# A nanobody against a STAS domain protein

The target, a STAS domain protein from Methanomicrobiales: MSAEITIIEGTTVVTLPRRFDTDSAPAVEKDLKPVIGRHPDRLLFDFSGTDYISSAGMRVLVKTLHTMKDGGGTVVFSSLNSHVEYVFEIAGFLKIFTICKTREKALKHLKKDG

The starting nanobody (VHH): QVQLQESGGGLVQAGGSLRLSCAASGNTFSDNVKGWYRQAPGKEREFVASILDDGIAMYADSVKGRFTISRDNAKNTVYLQMNSLKPEDTAVYYCAVIIFDYRGRPGYQGYWGQGTQVTVSS

The site was a largely helical face of the target, including hydrophobic M58, V62, V87, I90 and A91, basic R59 and K63, and a loop segment from Y52 to S54. The nanobody met it with all three CDRs and some framework residues. Numbering is sequential along each chain, with no antibody scheme.

Every structure and outcome here was computed, so statements about binding are a model's predictions rather than measurements. Each variant was built on the incumbent, the best design so far, and compared with it. Swaps always name binder residues.

## The CDR loops and their flanks

In S50->E/L52->M/F100->A, S50 had hydrogen-bonded to the backbone of target A91, L52 had rested against target R59, and F100 had lain across target Y52, I53, S54, S55 and V87. The result was a large predicted loss. No reliable pose emerged, leaving no contacts to inspect and no way to apportion blame.

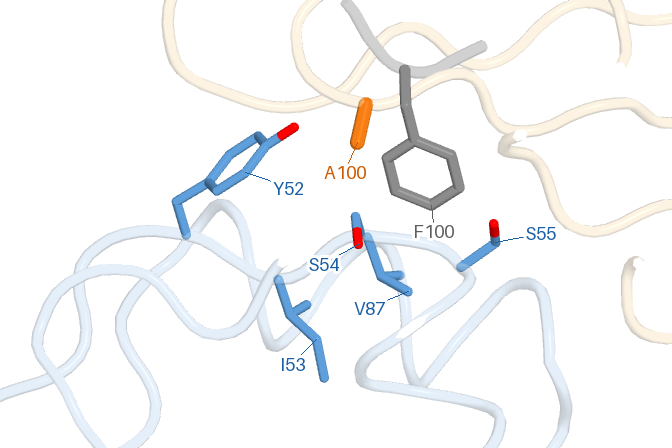
F100->A near target Y52, I53, S54, S55 and V87, with the old side chain gray, the new one orange and target residues blue. Here and below, any dashes link polar atoms that lie close in one sampled model; the discussion ignores those that don't recur across predictions.

K34->M/Q109->E changed residues with no lasting hold on the target. Predicted binding stayed about the same. Neither replacement found a partner, suggesting that charge mattered little at these positions.

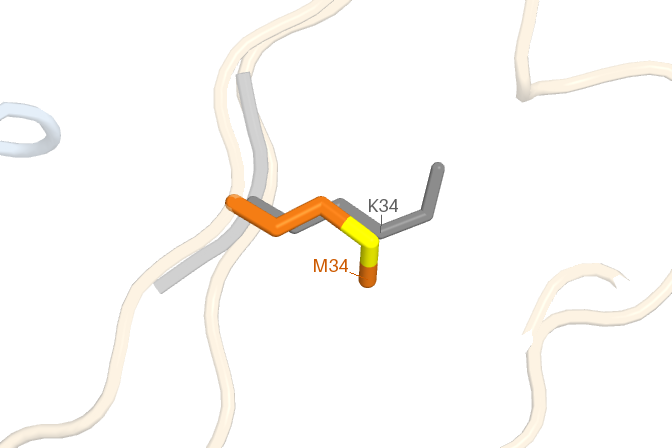
K34->M, with no target residue close enough to draw.

Before I56->G/A96->G, I56 leaned on target R59 and A96 only grazed target I90. The variant matched the incumbent in silico. Neither glycine held a contact and binder D54 lost its salt bridge to R59, while binder L52 reached target V62. The old side chains appeared dispensable.

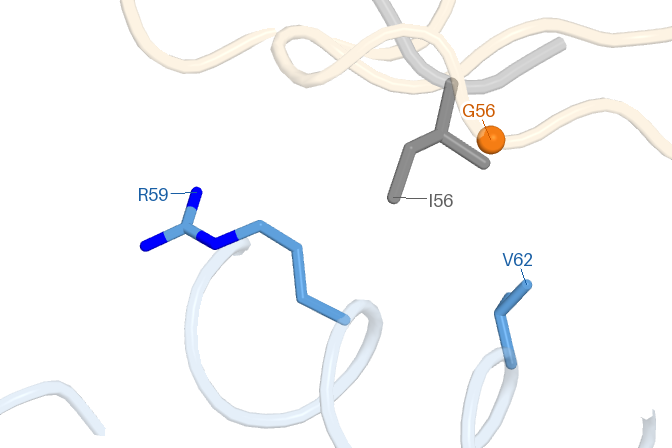
I56->G beside target R59 and V62.

S50->K replaced just the CDR2 serine that touched target A91 and bonded to its backbone. This swap was predicted to impair binding severely, and the model could not place the nanobody with confidence. A long, charged side chain was probably hard to accommodate among hydrophobic neighbors, where it would have to shed water. The earlier glutamate may have faced the same problem.

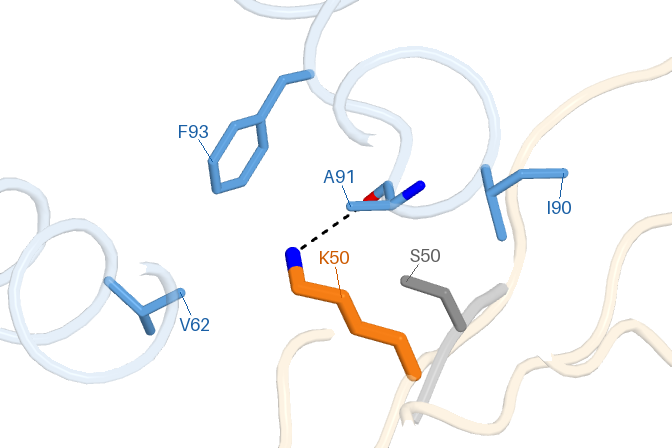
S50->K among target V62, I90, A91 and F93.

D31->K reversed the charge of a CDR1 residue hydrogen-bonded to target S55. There was no clear predicted change. Lysine merely brushed target T22 and S55, so the original bond seemed to contribute little.

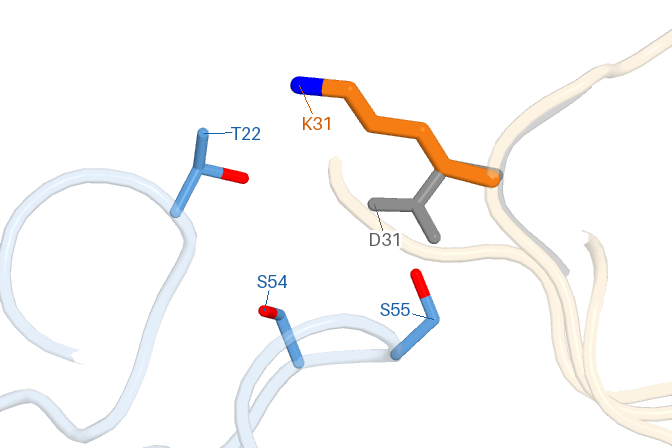
D31->K near target T22, S54 and S55.

Y108->N removed a CDR3 ring that lay against target H83 and Y86. The variant performed much like the incumbent in silico. Asparagine made no stable contact, implying that this aromatic packing was optional.

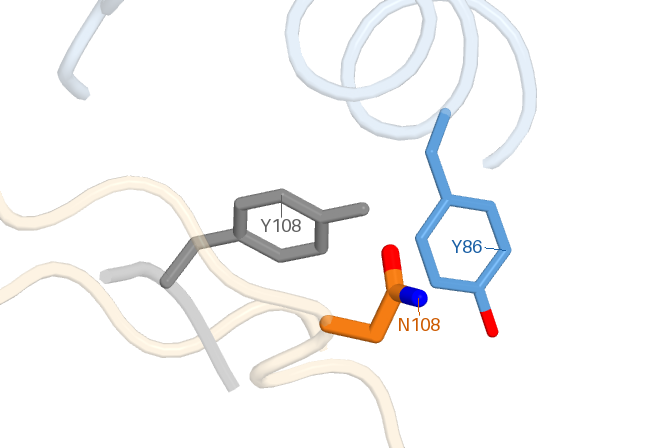
Y108->N near target Y86, with the old binder overlaid on the new pose.

## The surface around target S55 and R59

D53->E/G104->Y altered an aspartate that hydrogen-bonded to target S55 and paired with R59, plus a glycine without steady contacts. Predicted binding held level. E53 only skimmed S55 and Y104 found no partner, though binder Y108 gained a bond to the backbone of target H83. Exposed salt bridges compete with water, which may explain why losing this one cost so little.

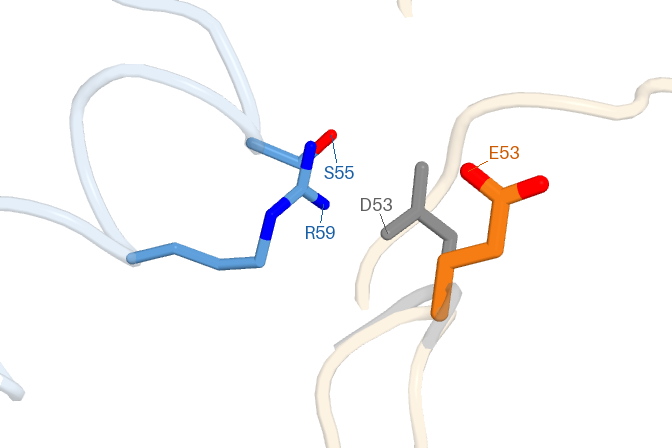
D53->E beside target S55 and R59.

I56->D put an acid where isoleucine had touched target R59. It brought neither a predicted gain nor a loss. D56 contacted target V62 and hydrogen-bonded to H66, while binder D54 lost its bridge to R59. Together with the glycine result, this suggested a permissive position.

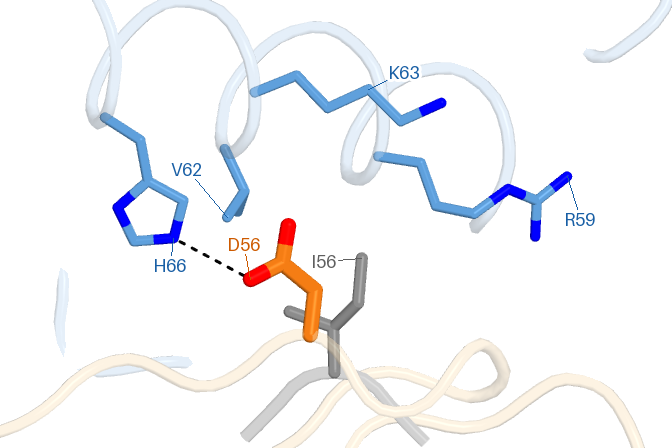
I56->D with target R59, V62, K63 and H66.

In D54->F/V97->Y/R105->T, D54 had formed a salt bridge with target R59, while V97 and R105 had lightly touched target I90 and Y52, respectively. The computed outcome was essentially unchanged. F54 spread over target M58, R59 and V62, the other replacements made no steady contact, and binder D53 lost its polar links. New packing may have offset the lost interactions.

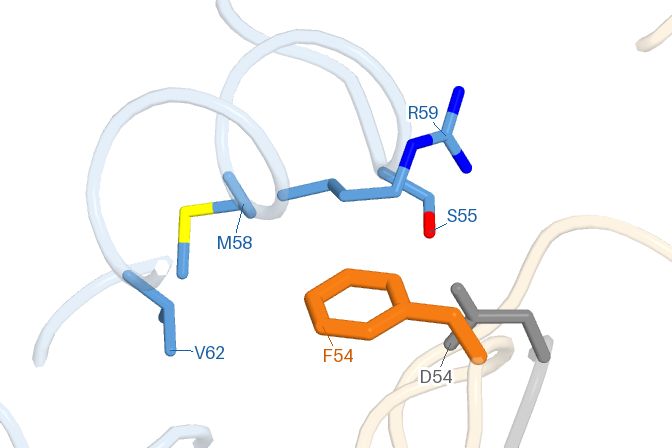
D54->F near target S55, M58, R59 and V62.

## CDR3 and the neighboring loops

F100->R exchanged the ring that spanned target Y52 through S55 and V87. Predicted binding was weaker. Arginine touched and hydrogen-bonded to Y52 but gave up the other partners, and binder Y108 left target H83. A flexible, charged chain was probably a poor substitute for a flat, nonpolar ring.

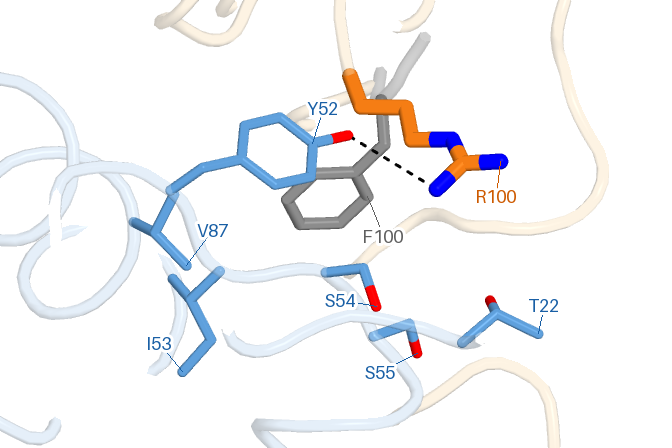
F100->R with target T22, Y52, I53, S54, S55 and V87.

Y108->L substituted an aliphatic side chain for the tyrosine on target H83 and Y86. The prediction hardly moved. Leucine kept both partners, another sign that aromaticity was unnecessary there.

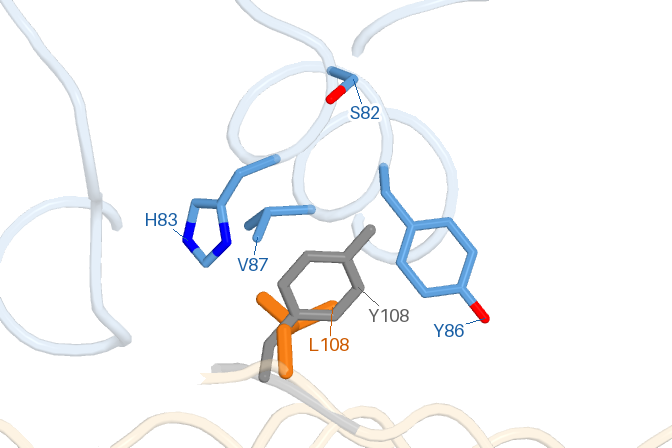
Y108->L near target S82, H83, Y86 and V87.

V33->G/F100->Y/R105->V involved the valine against target A91, the phenylalanine reaching from target Y52 to V87, and the arginine grazing Y52. It underperformed badly in silico. G33 and V105 had no steady partners, and Y100 retained only Y52 and S54. The added hydroxyl may have disturbed the ring's seating, or glycine may have left a gap over A91; the variant could not separate these possibilities.

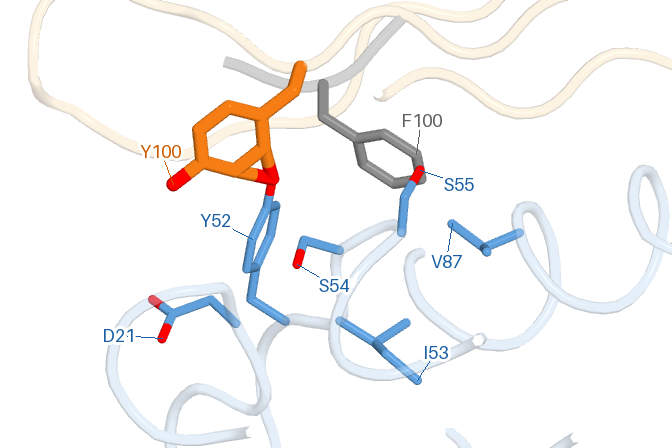
F100->Y with target D21, Y52, I53, S54, S55 and V87.

With L52->A/D101->S/G104->S, the old leucine had contacted target R59, the aspartate had brushed target Y52, and the glycine had held nothing. Predicted binding was far weaker. A52 lost its contact and binder I56 also left R59, whereas the serines changed little. Lost bulk at binder position 52 was a plausible cause, although altered CDR3 shape could not be excluded.

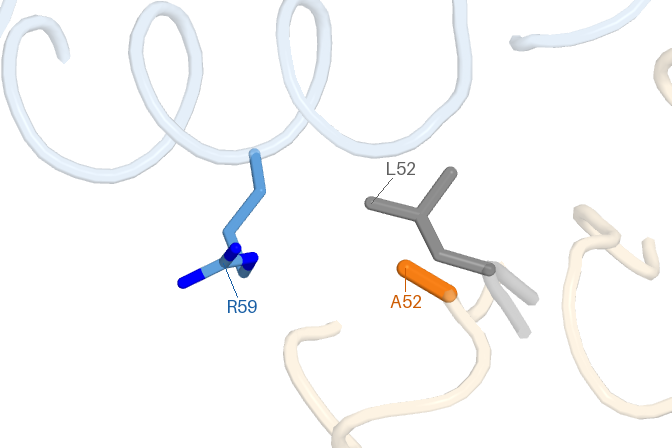
L52->A beside target R59.

D54->A/D101->E removed the acid paired with target R59 and lengthened the one grazing target Y52. The variant tied with the incumbent in silico. A54 had no stable contact, and E101 made a backbone hydrogen bond to Y52. Again, the salt bridge looked expendable.

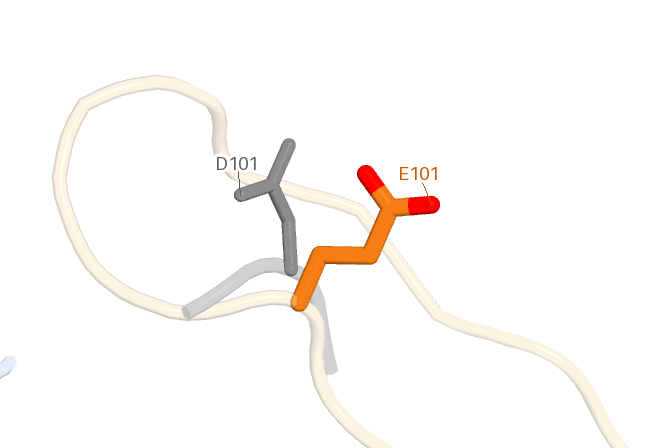
D101->E, with no target residue near enough to show.

L52->F/Y108->S enlarged the residue on target R59 and shrank the one on target H83 and Y86. Predicted binding was comparable to the incumbent's. F52 covered target S55, M58, R59 and V62, and S108 hydrogen-bonded to H83, while binder D53 lost its polar links. Position 52 apparently had room for a ring, with no net benefit in this combination.

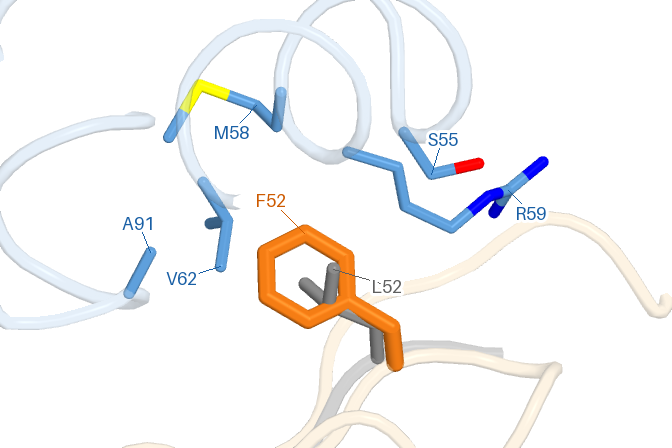
L52->F with target S55, M58, R59, V62 and A91.

## Around target I90, Y52 and V62

In D31->T/V33->L/I98->L, D31 had bonded to target S55, V33 had touched A91, and I98 had sat against Y86, V87 and I90. This variant outperformed the starting design in silico and became the incumbent. T31 only brushed S55, L33 reached both I90 and A91, and L98 kept its predecessor's partners. Binder A57 gained a backbone hydrogen bond to target H66, while binder D53 lost its links to S55 and R59. Fuller hydrophobic packing may have helped, but no single swap could be credited.

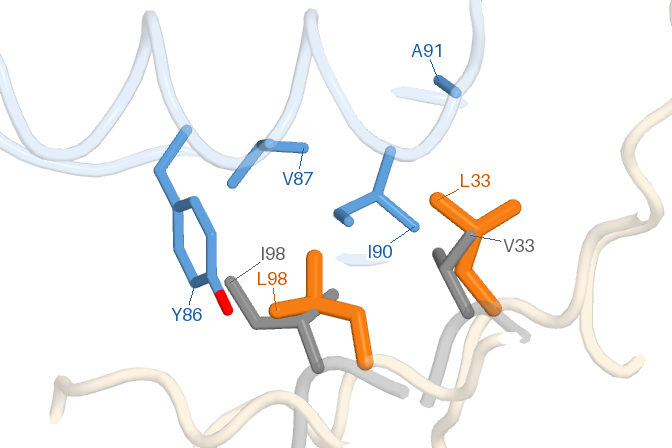
I98->L and V33->L against target Y86, V87, I90 and A91.

G107->E, made on that new incumbent, replaced a CDR3 glycine in glancing contact with target Y52. It gave a predicted gain and was carried forward. Glutamate still only grazed Y52, so the contacts did not explain the result. Restricting a flexible loop was one untested possibility.

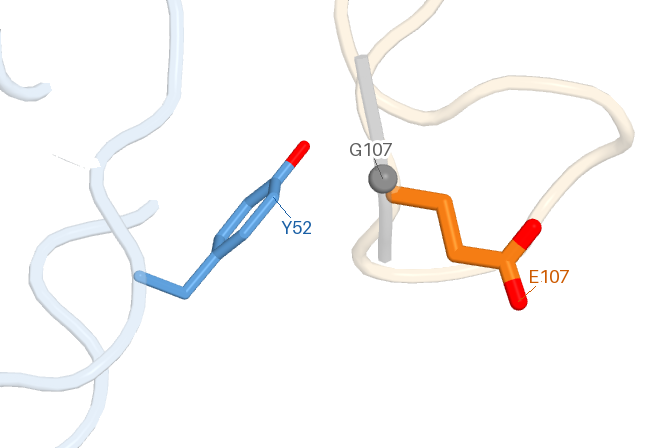
G107->E near target Y52.

S50->L/G110->S changed the serine that had bonded to the backbone of target A91 and a glycine skimming target Y86. The pair was predicted to improve binding and was kept. The pose shifted: L50 met target V62, S110 brushed I90, and binder L33 moved from I90 and A91 to M58. Binder Y37 now touched A91 and bonded to its backbone instead of I90's. Leucine plausibly suited nonpolar surroundings that had disfavored lysine, though S110 may have contributed.

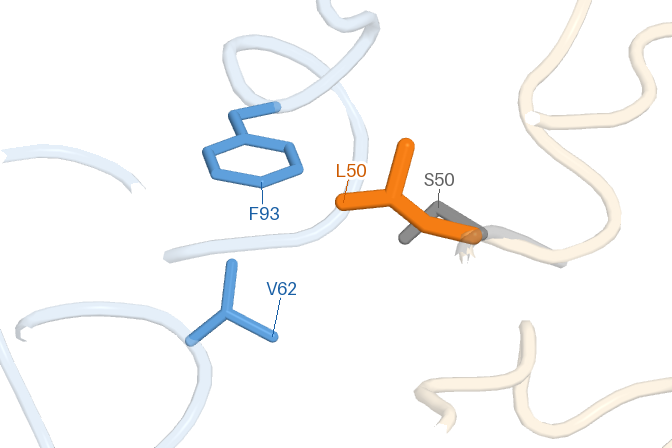
S50->L near target V62 and F93, with the old binder overlaid on the new pose.

## The interface as a whole

The best design overall carried D31->T/V33->L/S50->L/I98->L/G107->E/G110->S. Its predicted binding was much stronger than the starting nanobody's, and its interface was modelled with confidence.

Its sequence: QVQLQESGGGLVQAGGSLRLSCAASGNTFSTNLKGWYRQAPGKEREFVALILDDGIAMYADSVKGRFTISRDNAKNTVYLQMNSLKPEDTAVYYCAVLIFDYRGRPEYQSYWGQGTQVTVSS

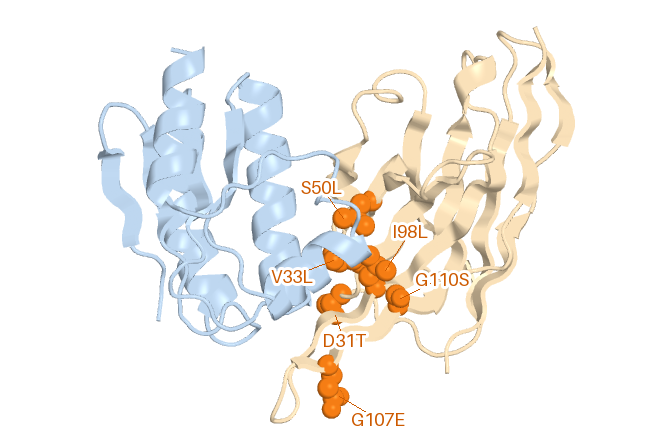
The final complex, with the target pale blue, the binder pale orange and side chains differing from the start as orange spheres.

The predictions favored nonpolar coverage of the target's helical face. In the final model, binder L33 met target M58, L50 and L52 met V62, and L98 covered I90 and A91. Binder M58 lay against target V62, L65, F93 and F97. Binder F100 spanned target S54, S55, M58, V87 and I90 and made backbone hydrogen bonds with S55. Framework Y37 and F47 engaged the target around A91 and G92, although they and binder M58 were never varied.

Charged and polar contacts looked more negotiable. Binder E44, D54 and D61 ended up paired with target K95, K63 and K69, respectively, but the earlier bridges to R59 could be lost without a clear predicted cost. Binder positions 31, 53, 54, 56 and 108 tolerated varied swaps, and glutamate was preferred to glycine at 107 for unclear reasons.

For this target, the predictions favored keeping phenylalanine at binder position 100, a large hydrophobic residue at 52, and leucines at 33, 50 and 98, with the caveat that those leucines arrived alongside other swaps. They argued against lysine at 50 and arginine at 100. On weaker evidence from combined swaps, they also disfavored glutamate at 50, alanine or tyrosine at 100, and very small residues at 33 or 52.